# Recognition of N(4)-acetylcytidine amidohydrolase by a nanobody

The surface of interest on N(4)-acetylcytidine amidohydrolase from Klebsiella pneumoniae consisted mostly of loops, with short stretches of strand and helix, and mixed acidic side chains with aromatic ones. No binding was measured; every structure and outcome described here was a prediction.

Target sequence: MQANDITFFQRFQEDILAGRKTITIRDAAESHFKPGDVLRVGRYEDDGYFCTIAVTATSTVTLDTLTEEHARQENMTLEQLRQVIMEIYPAEDRFYVIEFKRL

Starting nanobody: EVQLVESGGGLVKPGGSLRLSCAASGRLSDMHNTAWFRQAPGKEREFVSAIKKFGRTSYADSVKGRFTISRDNAKNSLYLQMNSLRAEDTAVYYCAASRSLSGRFDERYFKYWGQGTLVTVSS

The two are predicted to dock like this:
Amino acid sequence: MQANDITFFQRFQEDILAGRKTITIRDAAESHFKPGDVLRVGRYEDDGYFCTIAVTATSTVTLDTLTEEHARQENMTLEQLRQVIMEIYPAEDRFYVIEFKRL
Amino acid sequence: EVQLVESGGGLVKPGGSLRLSCAASGRLSDMHNTAWFRQAPGKEREFVSAIKKFGRTSYADSVKGRFTISRDNAKNSLYLQMNSLRAEDTAVYYCAASRSLSGRFDERYFKYWGQGTLVTVSS
């Protein structure tokens, strides 16, 4: 059984499967993905595989350069998105946007 | 910012046991993945074991059943209990931590690293 390439908190699984969440925003440790990469996706909580995604684009942002489009792609408000990022990455100022589609 | 310092390495005979400790200077409870890696002379650094924030553990096949990872958020520390040690376990052992949500344990997913502690298993 192959390991998952990337995980998400379980609460995001439905949005990913339904196409409501089409990006993820990560720190530099996950800055190596490229358009065309095919990734196995699992839940953070139990590492259970639930889908495969293809990376379609990557870019970089800061909290100040996040846009309403990023928020829509994350299926949340811009205020919520900033708060989630600060919660997960409290000491970081540069983030990597990974845009994807479910296969 | 998190700094990690390993301790507990040393010389041990085959079949022996050793417990490694990793003290963190920042809040270890904020780290989604914490892990031990090791590097033997002339080889690439390899994954040994990981423990996620909520307690799920993973082990490399070569150490399953012999090594136990644990994490004590109150003491801000990560541990590796190594039993039934073999010559091939000789390596510098590194403590590592990340806020990454990756399902993989390549070293690139870990932002914070200790300096390493040497474990020598020799008769």

Numbering ran sequentially along each chain, without an antibody scheme. All substitutions were made in the nanobody, and each trial was compared with its parent, the best design up to that point.

## Trial 1. R56L+L101R

R56L altered CDR2 and L101R altered CDR3 in a starting design that had no reliable pose from which to read contacts. Incorporating both was predicted to boost affinity, and the variant became the parent.

L56 lay against target D46 and D47. R101 formed backbone hydrogen bonds with target T7 and rested on F9, R26 and Y44, despite sharing the charge of R26. This pairing may have anchored CDR3, although neither substitution was tested alone.

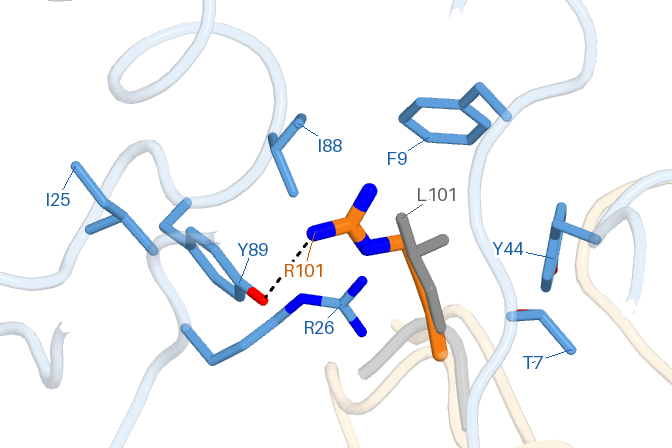
L101R, with the old side chain gray, the new one orange, and target residues including T7, F9, R26 and Y44 blue. Only one of the repeated predictions is pictured each time, with dashes for its possible hydrogen bonds; the text goes by what most predictions agree on, which may be fewer bonds.

## Trial 2. R101V+Y109Q

R101V replaced the arginine beside target T7, and Y109Q replaced a CDR3 tyrosine that contacted target E30 and hydrogen-bonded to target H32. Introducing the pair lowered predicted affinity, so the parent stayed. No dependable pose remained, and the loss could not be assigned to either position.

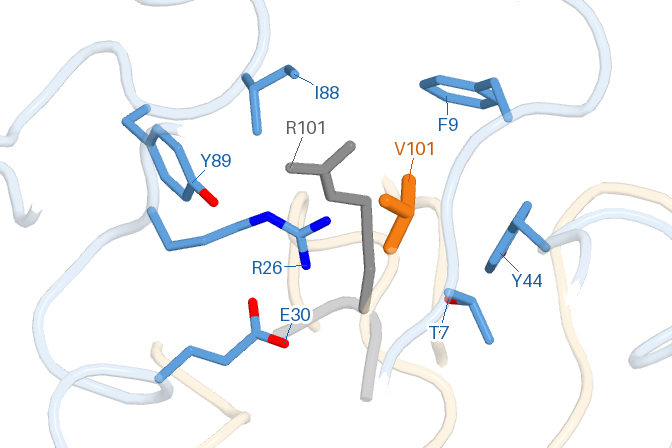
R101V near target T7, F9, R26 and Y44.

## Trial 3. F54V

F54V shortened a CDR2 side chain that lay against target Y44. The variant was modelled as a binder roughly equivalent to the parent and was not carried forward. V54 contacted target Y44 and E45, while binder R108 gained a hydrogen bond to target H32. An aromatic ring seemed dispensable here.

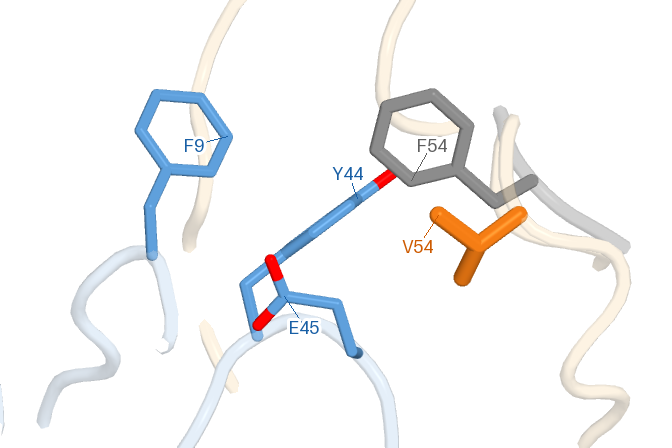
F54V beside target F9, Y44 and E45.

## Trial 4. Y109K

Y109K exchanged the ring resting on target E30 and H32 for a flexible, positively charged chain. The interface was predicted to bind far worse, and the parent was retained. The variant had no reliable pose, suggesting that charge could not replace the tyrosine's packing and hydrogen bonding, even near a glutamate.

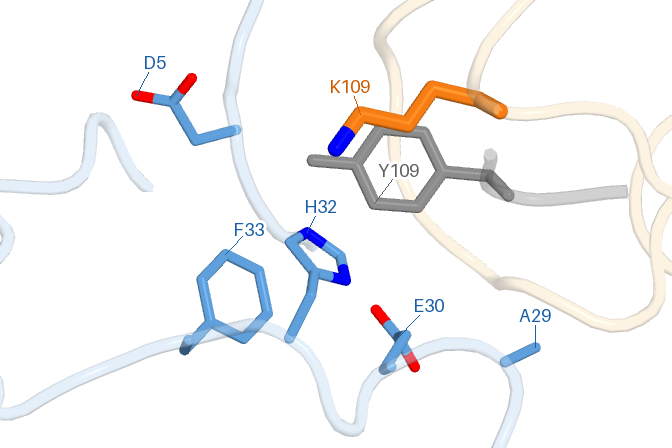
Y109K near target A29, E30, H32 and F33.

## Trial 5. F54Y+S100P

F54Y added a hydroxyl to the ring against target Y44, and S100P replaced a CDR3 serine touching target E30. Incorporating them reduced computed affinity, and neither was kept. The pose became uncertain. Proline may have constrained the loop unfavorably, but its effect was not separated from the tyrosine's.

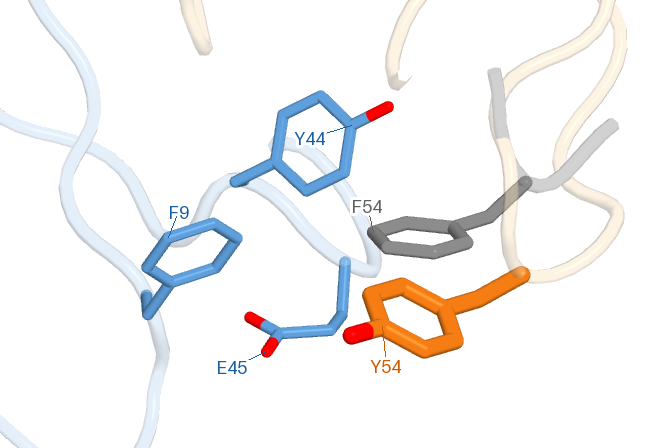
F54Y beside target F9, Y44 and E45.

## Trial 6. L56Y+R108Q

L56Y enlarged the residue against target D46 and D47, while R108Q replaced a CDR3 arginine resting on target H32. In the model, introducing both probably lowered affinity, and the parent stayed.

Y56 hydrogen-bonded to target D47 but left D46, and Q108 only grazed target A29 and H32. Binder R99 also lost contact with target Y89. The new bond may not have repaid the lost packing.

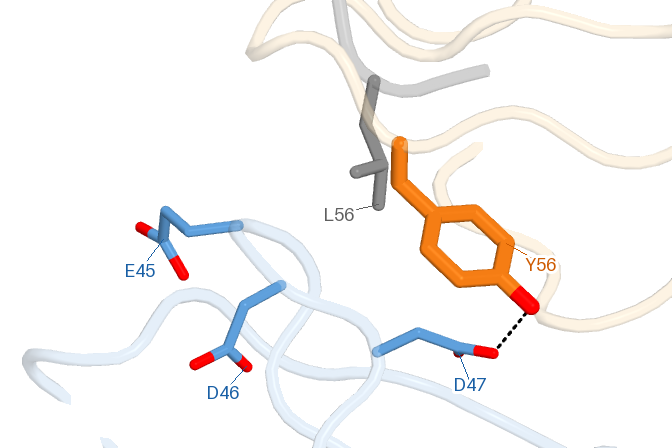
L56Y near target E45, D46 and D47.

## Trial 7. K52I

K52I removed a CDR2 lysine that lay against target Y44, hydrogen-bonded to its backbone and formed a salt bridge with target D47. The variant was predicted to be a compromised binder and was set aside. It could not be placed reliably, plausibly because isoleucine's side chain could supply neither polar interaction.

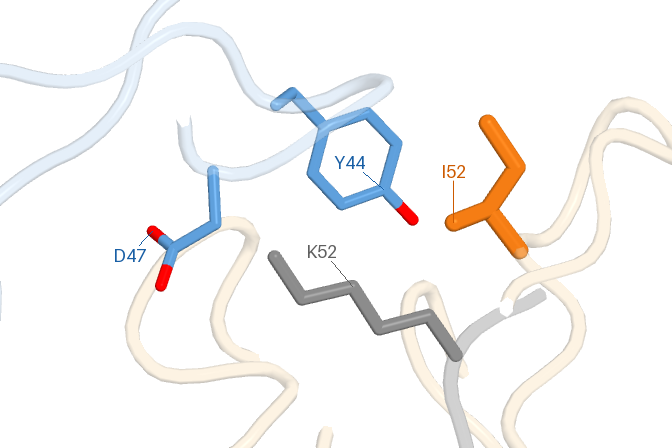
K52I beside target Y44 and D47.

## Trial 8. S100Y+S102Y

S100Y+S102Y enlarged two CDR3 serines, the first touching target E30 and the second hydrogen-bonded to the backbone of target D5. The modelled interface bound far worse, leaving the parent unchanged. No trustworthy pose emerged; one or both rings may have been too bulky.

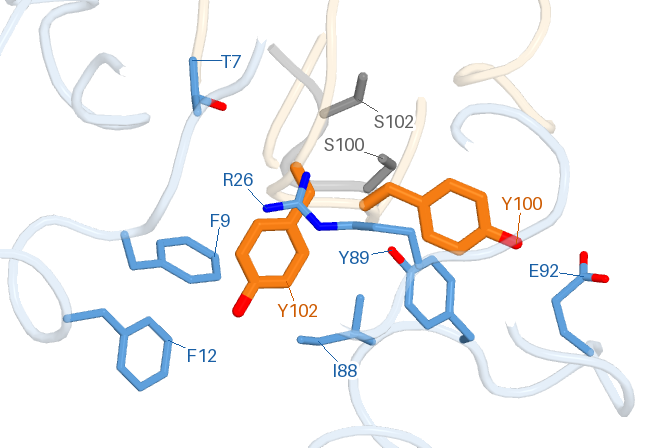
S100Y+S102Y near target T7, F9, R26 and Y89, with the old binder superimposed on the new pose.

## Trial 9. H32L+K53L

H32L in CDR1 and K53L in CDR2 replaced residues whose backbones hydrogen-bonded to target Y44, against which the histidine also rested. Incorporating both was predicted to boost affinity greatly, giving a new parent.

Both backbone bonds persisted, L32 contacted target F9 as well as Y44, and binder R99 gained a hydrogen bond to the backbone of target I88. Nonpolar side chains may have suited this aromatic patch, though each leucine's share was unresolved.

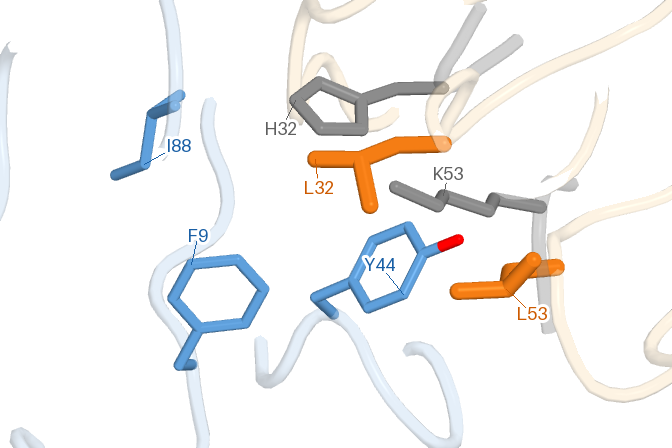
H32L+K53L near target F9, Y44 and I88.

## Trial 10. R104I

R104I replaced a CDR3 arginine that formed a salt bridge with target D5. Introducing it lowered predicted affinity, and the arginine was retained.

I104 merely brushed target D47. Binder S102 gained hydrogen bonds to target T7 and R26, but binder R101 lost its backbone pairing with T7, and binder R99 its links to target I88 and Y89. The salt bridge may have held the loop in register.

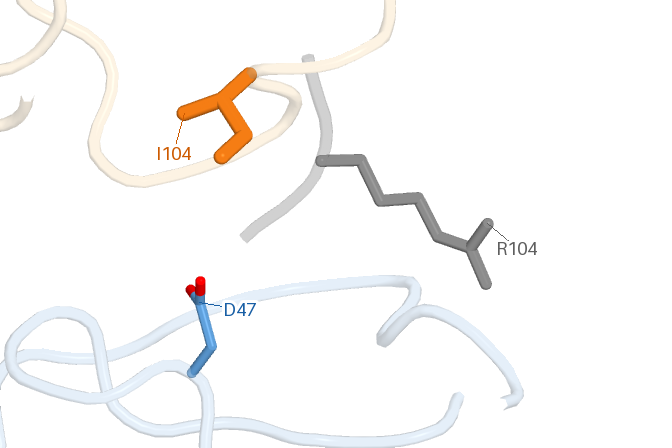
R104I near target D47, with the old binder superimposed on the new pose.

## Trial 11. R99W+S102L

R99W replaced a CDR3 arginine that bonded to the backbone of target I88 and lay on Y89 and P90. S102L replaced a serine that now only skimmed target D5, T7 and E30. The variant behaved computationally as a severely compromised binder and was dropped.

W99 spread across target D27, I88, Y89, P90 and E92, while L102 met target E30, H32 and F33. The I88 hydrogen bond and the D5 salt bridge disappeared, suggesting that broader packing did not compensate for displaced polar contacts.

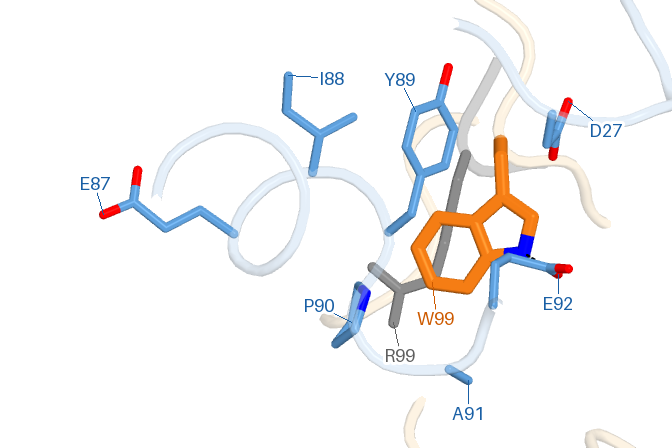
R99W among target D27, I88, Y89, P90 and E92.

## Trial 12. L32H+R101L

L32H restored histidine against target F9 and Y44. R101L removed the arginine that paired with target T7 and now also hydrogen-bonded to Y89. The interface was predicted to bind worse, so the parent stayed.

Both positions kept most contacts, but L101 lacked the Y89 bond, and binder R99 lost its hold on target I88 and Y89. These losses may have mattered, though neither reversion was isolated.

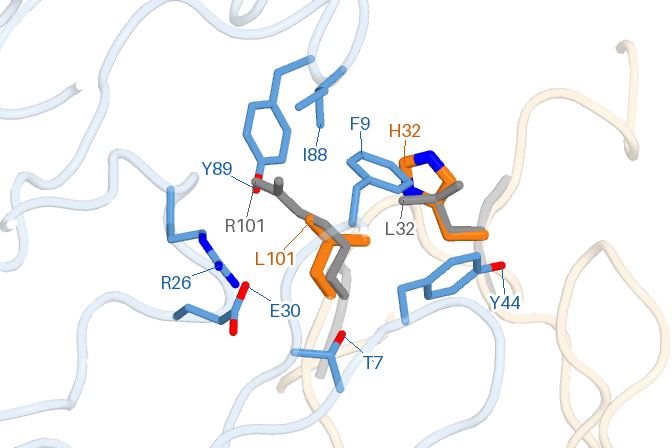
L32H+R101L near target T7, F9, R26, Y44 and Y89.

## Trial 13. S100F+G103H

S100F removed a serine hydrogen-bonded to target E30, and G103H replaced a CDR3 glycine lightly touching target A3 through T7 and D47. Incorporating them sharply reduced expected affinity, and both were discarded. No credible pose remained, perhaps because of crowding or the loss of glycine's backbone freedom.

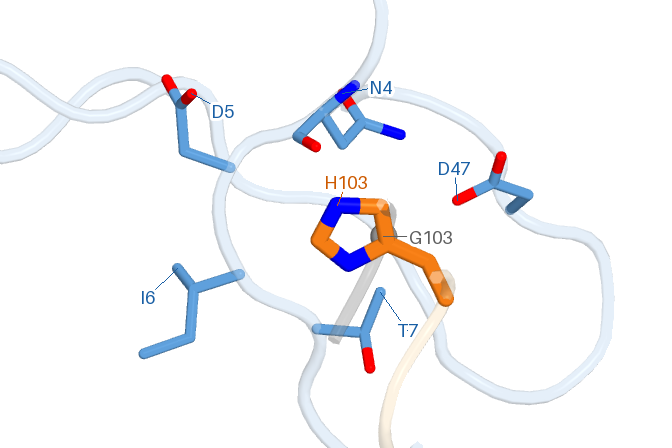
G103H beside target N4, D5, I6, T7 and D47.

## Trial 14. N33V

N33V replaced a CDR1 asparagine in marginal contact with target Y44. Introducing it raised predicted affinity greatly, and the variant became the parent.

V33 made no persistent target contact. Binder R99, S100 and R101 even lost interactions with target Y89, E30 and Y44, respectively. The contacts did not explain the gain; valine may have stabilized the nanobody's own conformation.

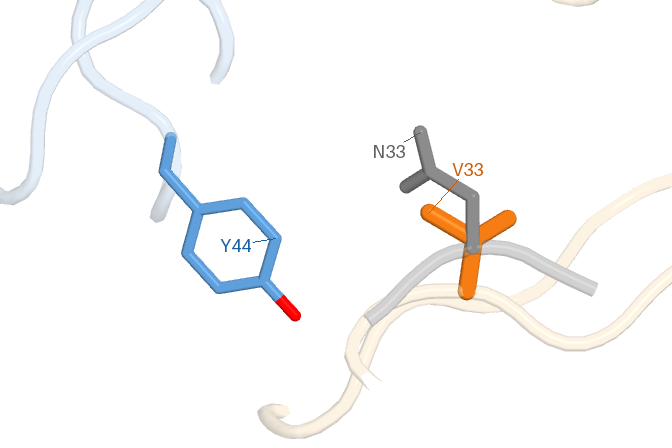
N33V near target Y44.

## Trial 15. R101I+G103N

R101I replaced the arginine now hydrogen-bonded to target T7, I25 and Y89, while G103N replaced the glycine skimming target A3 through T7. The variant was modelled as a much poorer binder and was not kept.

I101 still lay on target F9 and R26 but lost the I25 and Y89 bonds and the backbone-to-backbone bond with T7. N103 bonded to the backbone of target N4, while binder R104 lost its salt bridge. Either substitution may have shifted CDR3.

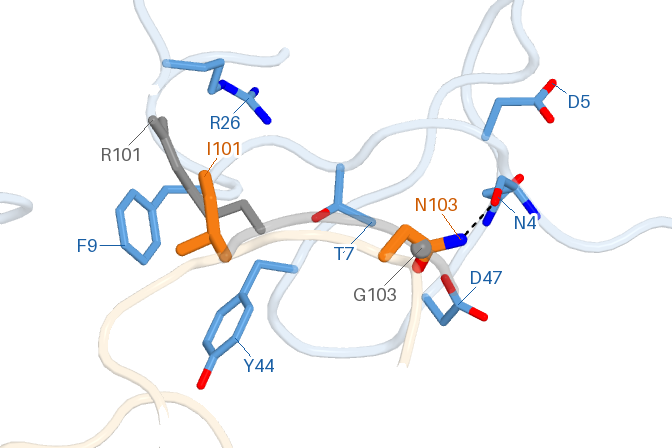
R101I+G103N near target N4, D5, T7, F9 and R26.

## Trial 16. L32V

L32V shortened the leucine that rested on target F9 and Y44 and hydrogen-bonded to Y44 through its backbone. The computed interface bound far worse, and leucine was retained.

V32 kept those contacts, but binder K52 lost its hydrogen bond to target Y44, while binder R99 and S100 regained contacts with target Y89 and E30. These changes explained little of so large a loss; the shorter, β-branched valine may have fitted less well.

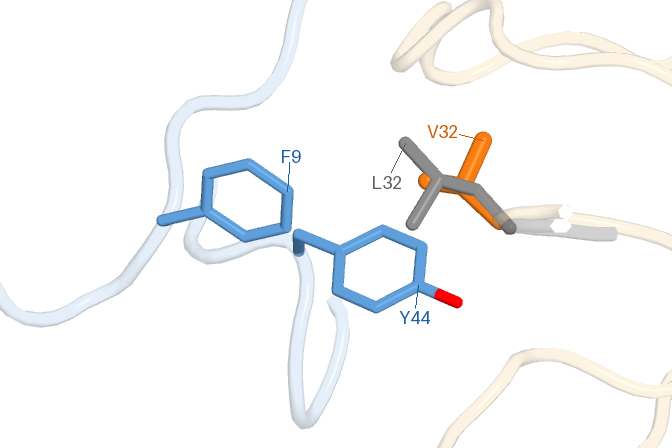
L32V beside target F9 and Y44.

## What the target favored

The best design overall came from trial 14 and carried H32L+N33V+K53L+R56L+L101R. It had a confidently modelled interface and was predicted to bind far better than the starting nanobody.

Final nanobody: EVQLVESGGGLVKPGGSLRLSCAASGRLSDMLVTAWFRQAPGKEREFVSAIKLFGLTSYADSVKGRFTISRDNAKNSLYLQMNSLRAEDTAVYYCAASRSRSGRFDERYFKYWGQGTLVTVSS

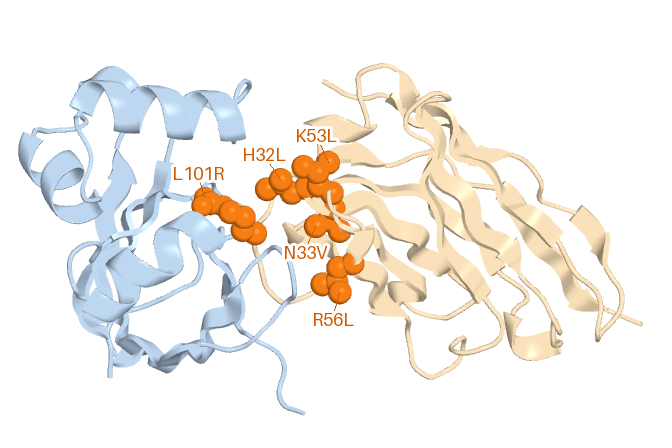
The final complex, with the target pale blue, the binder pale orange and side chains differing from the start as orange spheres.

Around target F9 and Y44 through D47, the predictions favored leucine at binder position 32 and a hydrogen-bonding lysine at 52. Leucines at 53 and 56 accompanied gains but were never isolated. Position 54 accepted phenylalanine or valine, and valine at 33 apparently helped indirectly.

In CDR3, they favored arginine at 101, paired with the target T7 backbone and reaching I25 and Y89, arginine at 104 opposite target D5, and tyrosine at 109 against target E30 and H32. Binder R99 and R108 added hydrogen bonds, and the untested K111 formed salt bridges with target D27 and E92.

The predictions disfavored replacing binder K52 or R104 with isoleucine, Y109 with lysine, or L32 with valine. Every variant that enlarged S100, S102 or G103 also fared worse, although always in paired substitutions, so small residues remained the favored choice there.